The target was a HEAT repeat protein from Streptomyces.

Target sequence: MPHDPSKTWLDALALLERDEAHLRLGAIAVMKRLTADNKDLVAPSAEVLQRALHQWEKDEPDLHQDVQTAAKELVATLTGQDPQQPGGPGRSS

Starting minibinder sequence: MLKEEENRRIASIFISFLEIILETGEKPTELEEKVIEHFKKMYDDFSEEDRKRAEELIKKLKSR

Computed backbone of the complex, before any changes:
């Protein structure tokens, strides 16, 4: 157990606040891995990503389209609103 | 803020990311491969120790 998921998640949040597109993509990729195995991180990750998206769309509407796409896709997964899987049943596991 | 300290933090996050992927036993996704390529472009900014550790982890990922 060489790493703590909560610590790695906090580090990813710091990258998400960076201006560099590749660092934001890295943060999103890390958060995707962490939320797959750590369900306690799902809700806070969705909230943080939604806030970041709102800020980026307001302040940087024409920049970093790959970042915005990746963040929107992860939010959809975390909230159960996948564009290709509308209205998934509320199954455990 | 010191640029070197930022680069050390960025390298640490990259190394942790690679360790997570290895521990799950799953192959990197397309997005994750793109992210790995971007972090590799920062190697000139990393310490030699951090770069070597990242390369060892990438070799382990590719040897699967």
């Amino acid at each position: 157990m060489p790493h703590d998921p909560s610590k790695t998640w906090l580090d990813a949040l710091a990258l998400l606040e960076r201006d560099e597109a590749h660092l934001r993509l890295g943060a999103i990729a890390v958060m995707k891995r962490l939320t797959a195995d750590n369900k306690d991180l799902v809700a806070p990750s969705a909230e943080v990503l939604q806030r970041a998206l709102h800020q980026w769309e307001k302040d940087e509407p024409d920049l970093h389209q790959d970042v915005q796409t990746a963040a929107k896709e992860l939010v959809a997964t975390l909230t159960g609103q996948d564009p290709q899987q509308p209205g998934g049943p509320g199954r455990s596991s | 803020m010191l640029k070197e300290e930022e680069n050390r933090r960025i390298a640490s996050i990259f190394i942790s990311f690679l360790e997570i992927i290895l521990e799950t036993g799953e192959k990197p996704t397309e997005l994750e491969e793109k992210v790995i390529e971007h972090f590799k472009k920062m190697y000139d900014d990393f310490s030699e120790e951090d770069r070597k550790r990242a390369e060892e982890l990438i070799k382990k990922l590719k040897s699967r």

All structures and binding changes described here were predicted by computation, and none was observed experimentally.

Computationally, the binder carrying F to W at position 17 and I to V at position 21, both in helix 1, bound less favorably than the starting design. W17 still lay against target A29 and V30 and also reached R33, which V21 continued to touch, but binder E23 lost its hydrogen bond to target H3. Neither replacement could be blamed separately, and the start remained the working design.

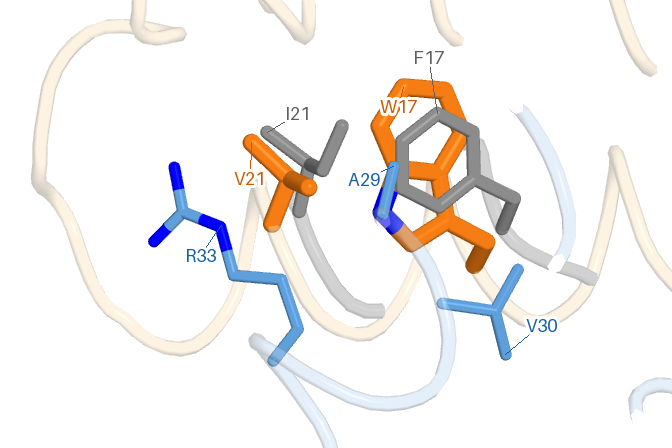
F to W at position 17 and I to V at position 21 are shown near target A29, V30 and R33, with old side chains gray, new ones orange and target residues blue. Throughout, dashed lines are the polar contacts of just the one model drawn; the text goes by what most predictions agree on, which may be fewer bonds.

The predicted outcome for E to Q at position 6, in helix 1, was a wash. A salt bridge to target R18 became a hydrogen bond, while binder R9 gained a salt bridge to target D11 and binder E19 met target P2. These contacts may have offset the lost charge pair. E6 was retained.

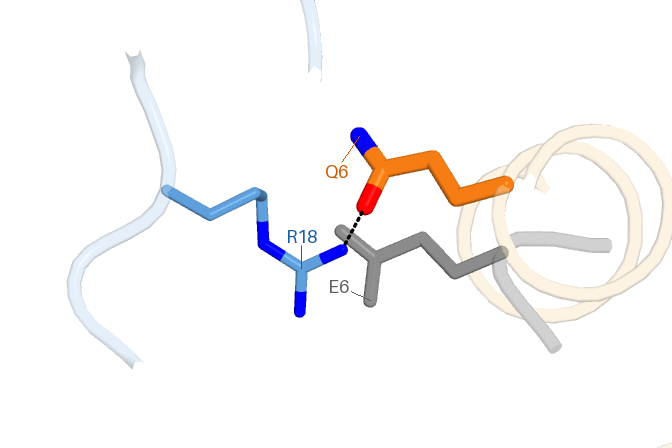
E to Q at position 6 is shown beside target R18.

Replacing E with Q at position 26, in the loop between the helices, diminished modelled binding. E26 had formed a salt bridge with target R33, whereas the neutral amide only grazed it. Binder I21 also lost contact with R33, although R9 met target A14. The negative charge seemed to matter here, and E26 stayed.

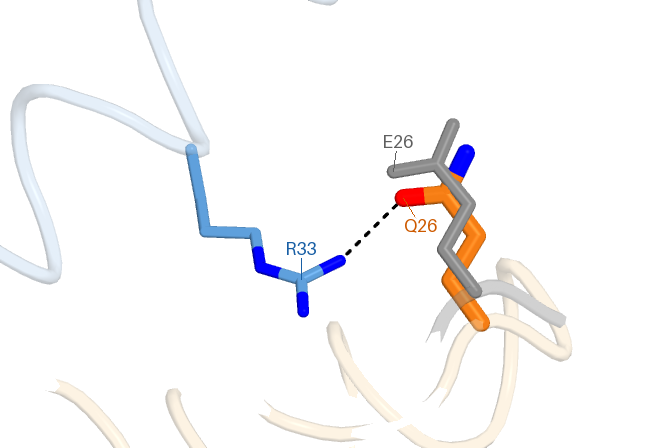
E to Q at position 26 is shown beside target R33.

The variant with E to A at position 32 and V to F at position 35, both in helix 2, gave a large predicted loss of affinity and was dropped. E32 had formed a salt bridge with target R33, and V35 had rested on target L25 and G26. The variant could not be placed reliably, so lost charge and crowding by the ring were only possible explanations.

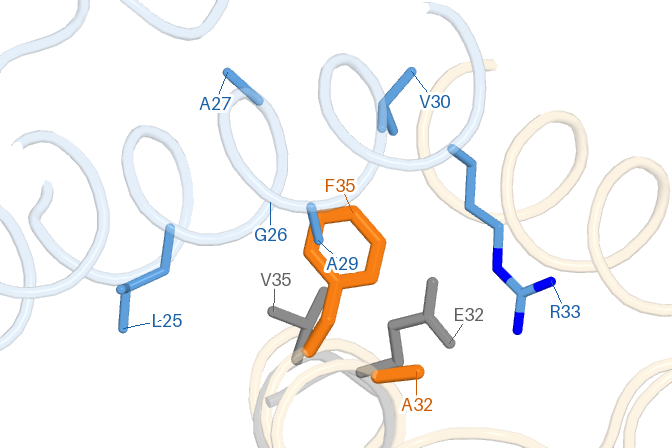
E to A at position 32 and V to F at position 35 are laid onto the earlier design's pose, near target L25, G26 and R33.

In the model, the binder carrying I to T at position 20, in helix 1, bound far less favorably than the working design. I20 had packed against target H3 and R33, and no dependable arrangement emerged for T20. The smaller, more polar threonine probably supplied too little hydrophobic surface. I20 stayed.

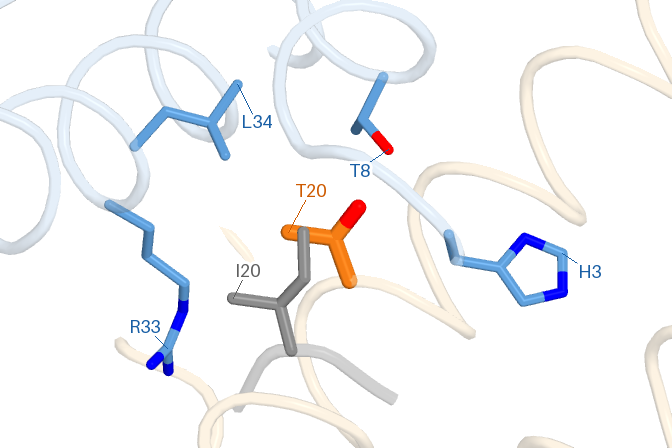
I to T at position 20 is shown with target H3, T8, R33 and L34.

For T to S at position 24, at the end of helix 1, the computed outcome was a gain. Both side chains offered a hydroxyl that hydrogen-bonded to target R33, so the contacts did not explain why removing a methyl group helped. This variant became the working design.

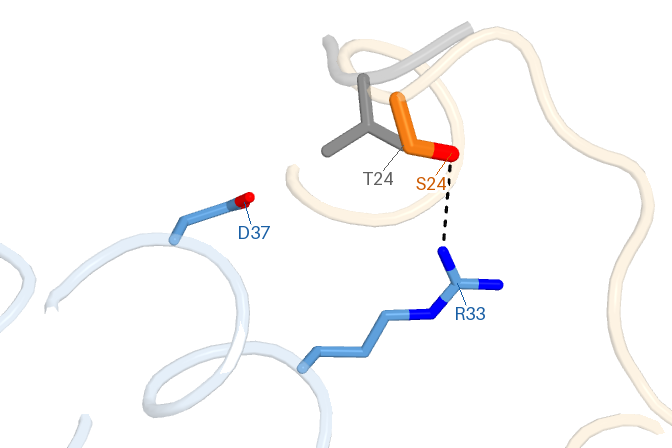
T to S at position 24 is shown near target R33 and D37.

Next came R to K at position 9 with I to V at position 20, both in helix 1, which greatly diminished predicted binding. R9 had only brushed target D11 and A14, while I20 had nestled against target H3, R33 and L34. The new contacts were too uncertain to read. Shortening position 20 was a plausible cause, as with threonine, but K9 could not be excluded. Neither was kept.

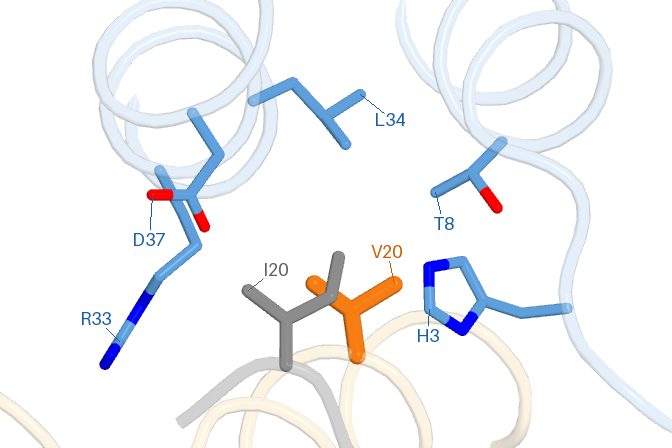
I to V at position 20 is shown among target H3, R33 and L34.

The variant with I to M at position 10, in helix 1, and E to D at loop position 26 showed a large loss of predicted affinity and was discarded. M10 kept the contact with target L23 and added L15, but D26 failed to preserve the salt bridge to target R33, and binder F39 came off target G26. Aspartate may have been too short, although its effect was not isolated.

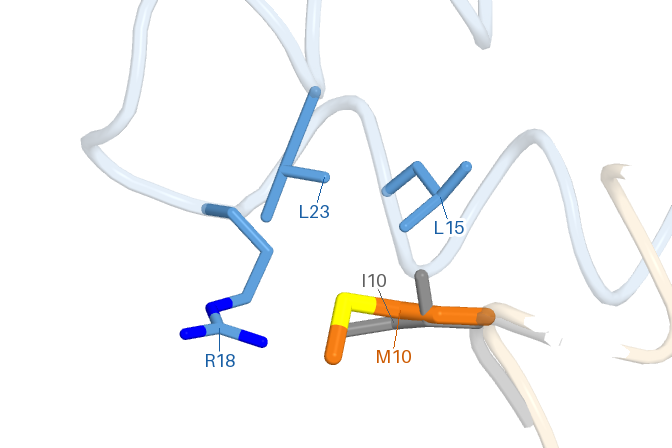
I to M at position 10 is shown with target L15, R18 and L23.

Computationally, the binder carrying F to Y at position 17 bound much less favorably than the working design. Tyrosine covered target A29 and V30 as phenylalanine had, while binder I21 lost its packing against target R33. A hydroxyl was probably costly to accommodate beside this small nonpolar patch, and the replacement was not adopted.

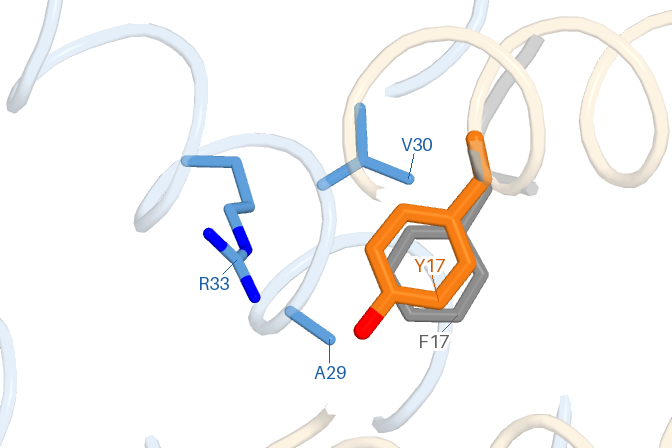
F to Y at position 17 is shown against target A29, V30 and R33.

The modelled outcome for E to H at position 19, in helix 1, with L to V at position 31, in helix 2, was a loss. E19 had skimmed target P2 and H3, and H19 skimmed only H3. L31 had lightly touched target L25 and A70, whereas V31 had no lasting contact. These marginal contacts did not settle which replacement mattered, and both were left behind.

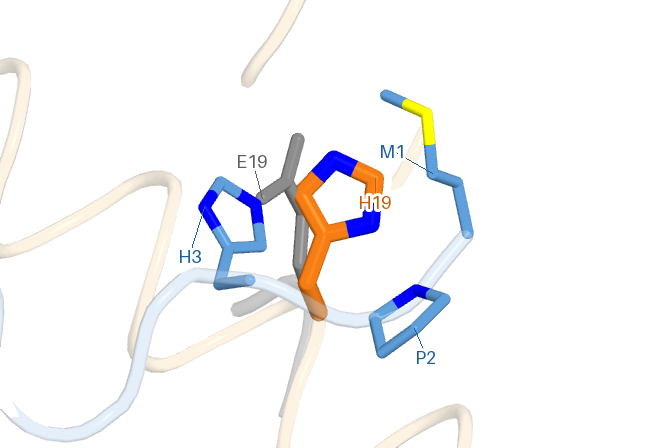
E to H at position 19 is shown near target M1, P2 and H3.

Replacing I with V at position 13, in helix 1, enhanced predicted binding. The smaller side chain still packed against target D11 and L15. Binder S16 gained a hydrogen bond to target T8, while I21 lost contact with target R33. Trimming a carbon may have let the helix settle more comfortably. V13 joined S24 in the working design.

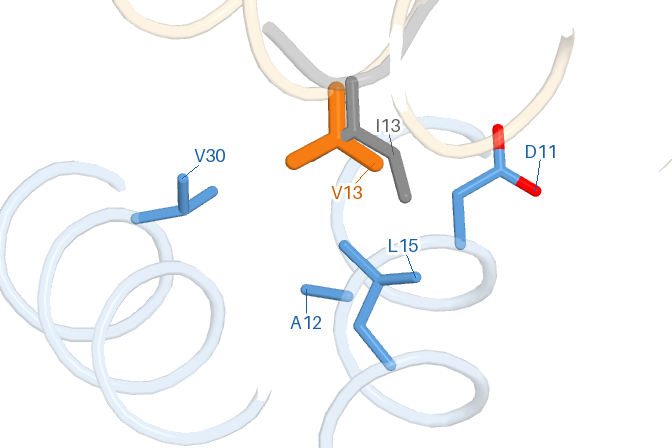
I to V at position 13 is shown with target D11, A12, L15 and V30.

The variant with S to A at position 16, in helix 1, came out about level in predicted affinity. Alanine still touched target T8 but could not hydrogen-bond to it, and binder S12 gained a hydrogen bond to target K7. The bond to T8 therefore seemed dispensable or replaceable. S16 was retained.

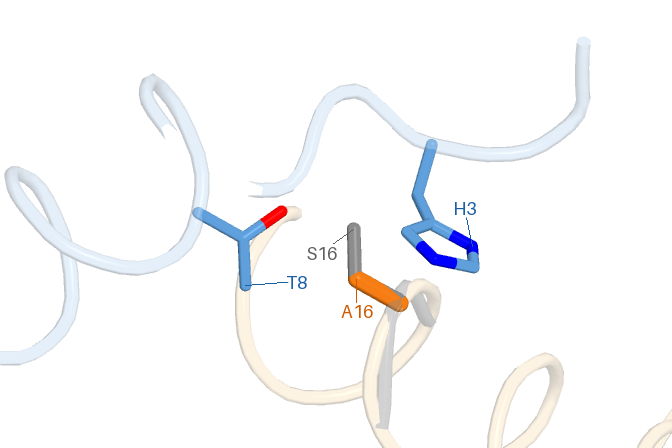
S to A at position 16 is shown near target H3 and T8.

In the calculation, the binder carrying I to M at position 20 bound comparably to the working design. Methionine kept target R33 and L34 and exchanged H3 for P2. Binder F17 and I21 gained packing against R33, and E23 hydrogen-bonded to the backbone of target M1. A long hydrophobic side chain was apparently tolerated, but the added contacts brought no net benefit, so the working design was unchanged.

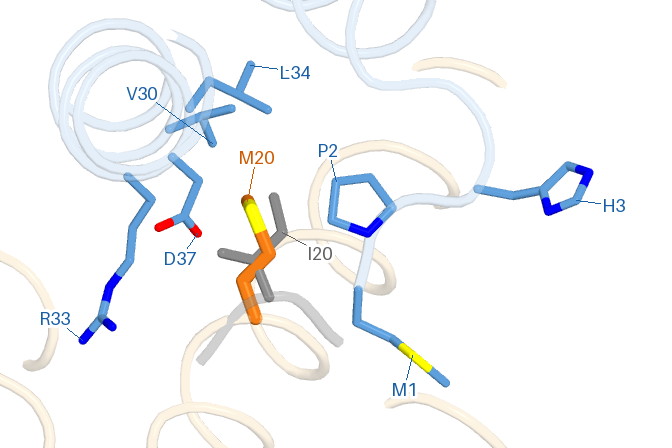
I to M at position 20 is shown among target P2, H3, R33 and L34.

For E to F at position 23, in helix 1, with E to K at loop position 26, the predicted result was a loss. The faint contact of E23 with target H3 and the salt bridge from E26 to target R33 disappeared, and neither new residue found a stable partner. Charge reversal near an arginine was a likely contributor, given the earlier glutamine result. The pair was dropped.

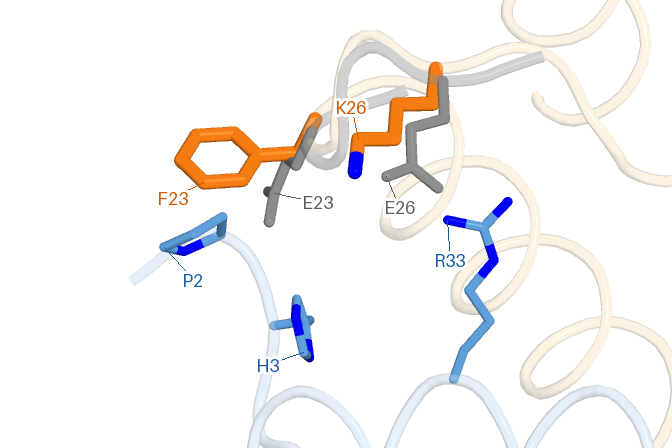
E to F at position 23 and E to K at position 26 are shown with target P2, H3 and R33.

Changing S to D at position 24 left computed binding essentially unaffected. The hydrogen bond to target R33 became a salt bridge, and binder I21 regained contact with R33, but the new carboxylate also sat near target D37. Attraction and repulsion may have cancelled. S24 stayed.

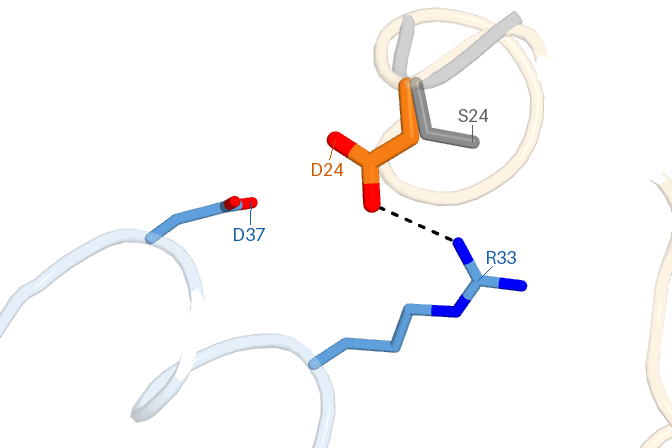
S to D at position 24 is shown beside target R33 and D37.

The variant with L to I at position 31 lost predicted affinity and was set aside. Leucine's light touch on target L25 and A70 gave way to no consistent contact. Isoleucine, like the valine tried earlier, branches next to the backbone, which may have reduced its reach or suited helix 2 less well.

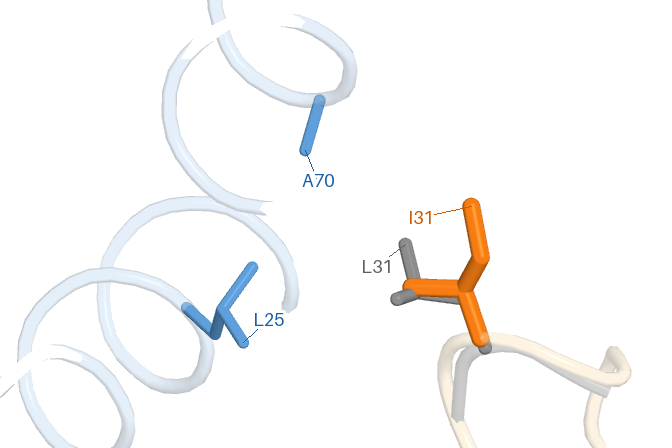
L to I at position 31 is shown near target L25 and A70.

Computationally, the binder carrying F to L at position 17 and I to M at position 20 bound more favorably than the working design, and took its place. L17 kept target A29 and V30, while M20 held target H3, R33 and L34 and added V30. In helix 2, L31 now packed against target A29 and A70, and F39 reached target L23. Since M20 alone had made little difference, the gain appeared to need L17, by itself or in partnership. Removing the ring may have made room for both helices to fit closer.

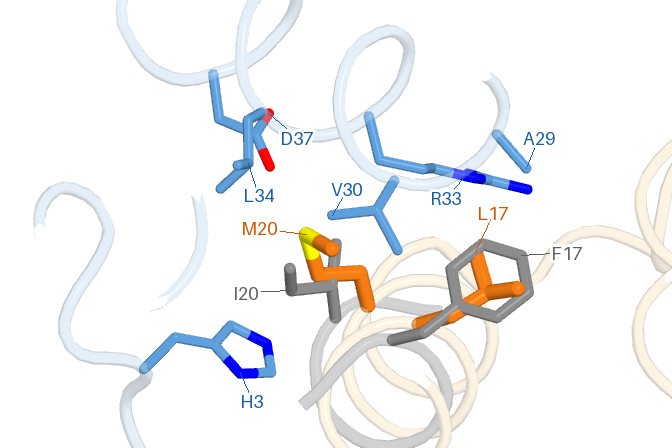
F to L at position 17 and I to M at position 20 are shown with target H3, A29, V30, R33 and L34.

The expected binding outcome for E to A at position 23 was a wash. Glutamate had made only glancing contact with target M1 and H3. Alanine rested against M1, and binder K34 gained contact with target L25. The charge at this edge seemed to contribute little, and the replacement was not carried forward.

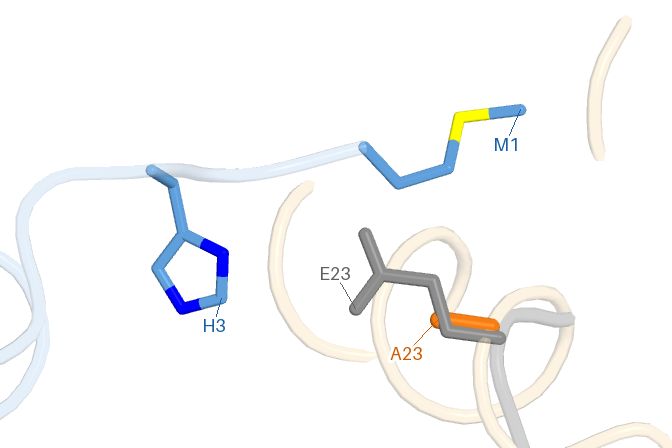
E to A at position 23 is shown beside target M1 and H3.

The best design overall combined I to V at position 13, F to L at position 17, I to M at position 20 and T to S at position 24. It was predicted to bind far better than the start, and its interface was modelled with confidence.

Final sequence: MLKEEENRRIASVFISLLEMILESGEKPTELEEKVIEHFKKMYDDFSEEDRKRAEELIKKLKSR

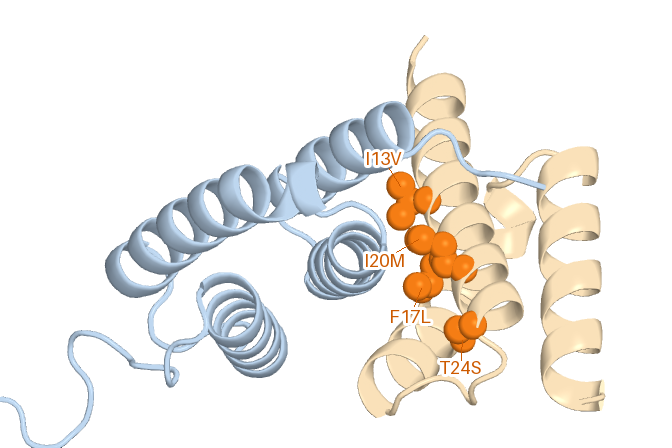
The whole final complex is shown with the target pale blue, the binder pale orange and the side chains that differ from the start as orange spheres.

Taken together, the predictions favored a closely fitted aliphatic face on binder helix 1: I10 against target L15 and L23, a compact V13 against D11, L15 and V30, and L17 against A29 and V30. Position 20 called for a sizeable hydrophobic side chain, with methionine alongside L17 the best combination tried. On helix 2, leucine was preferred at position 31, facing target A29 and A70, while V35, H38 and F39 covered target H22, L23, L25 and G26, though these three were never varied alone.

Among polar contacts, the predictions favored supplying target R33 with partners, namely a small hydroxyl side chain at binder position 24 and nearby glutamates. E32 formed the salt bridge in the final complex. E26 did so in earlier designs, and every variant that replaced it fared worse. Binder E6, R9 and K34 made further salt bridges to target R18, D11 and D66 respectively, although the charge at position 6, like the side chains at 16 and 23, could be changed at little predicted cost.

The predictions argued against tyrosine at position 17, threonine at 20, isoleucine at 31 and loss of the acid at 26. Less directly, because the replacements came in pairs, they also cautioned against tryptophan at 17, valine at 20 or 31, and alanine at 32 combined with a bulky ring at 35.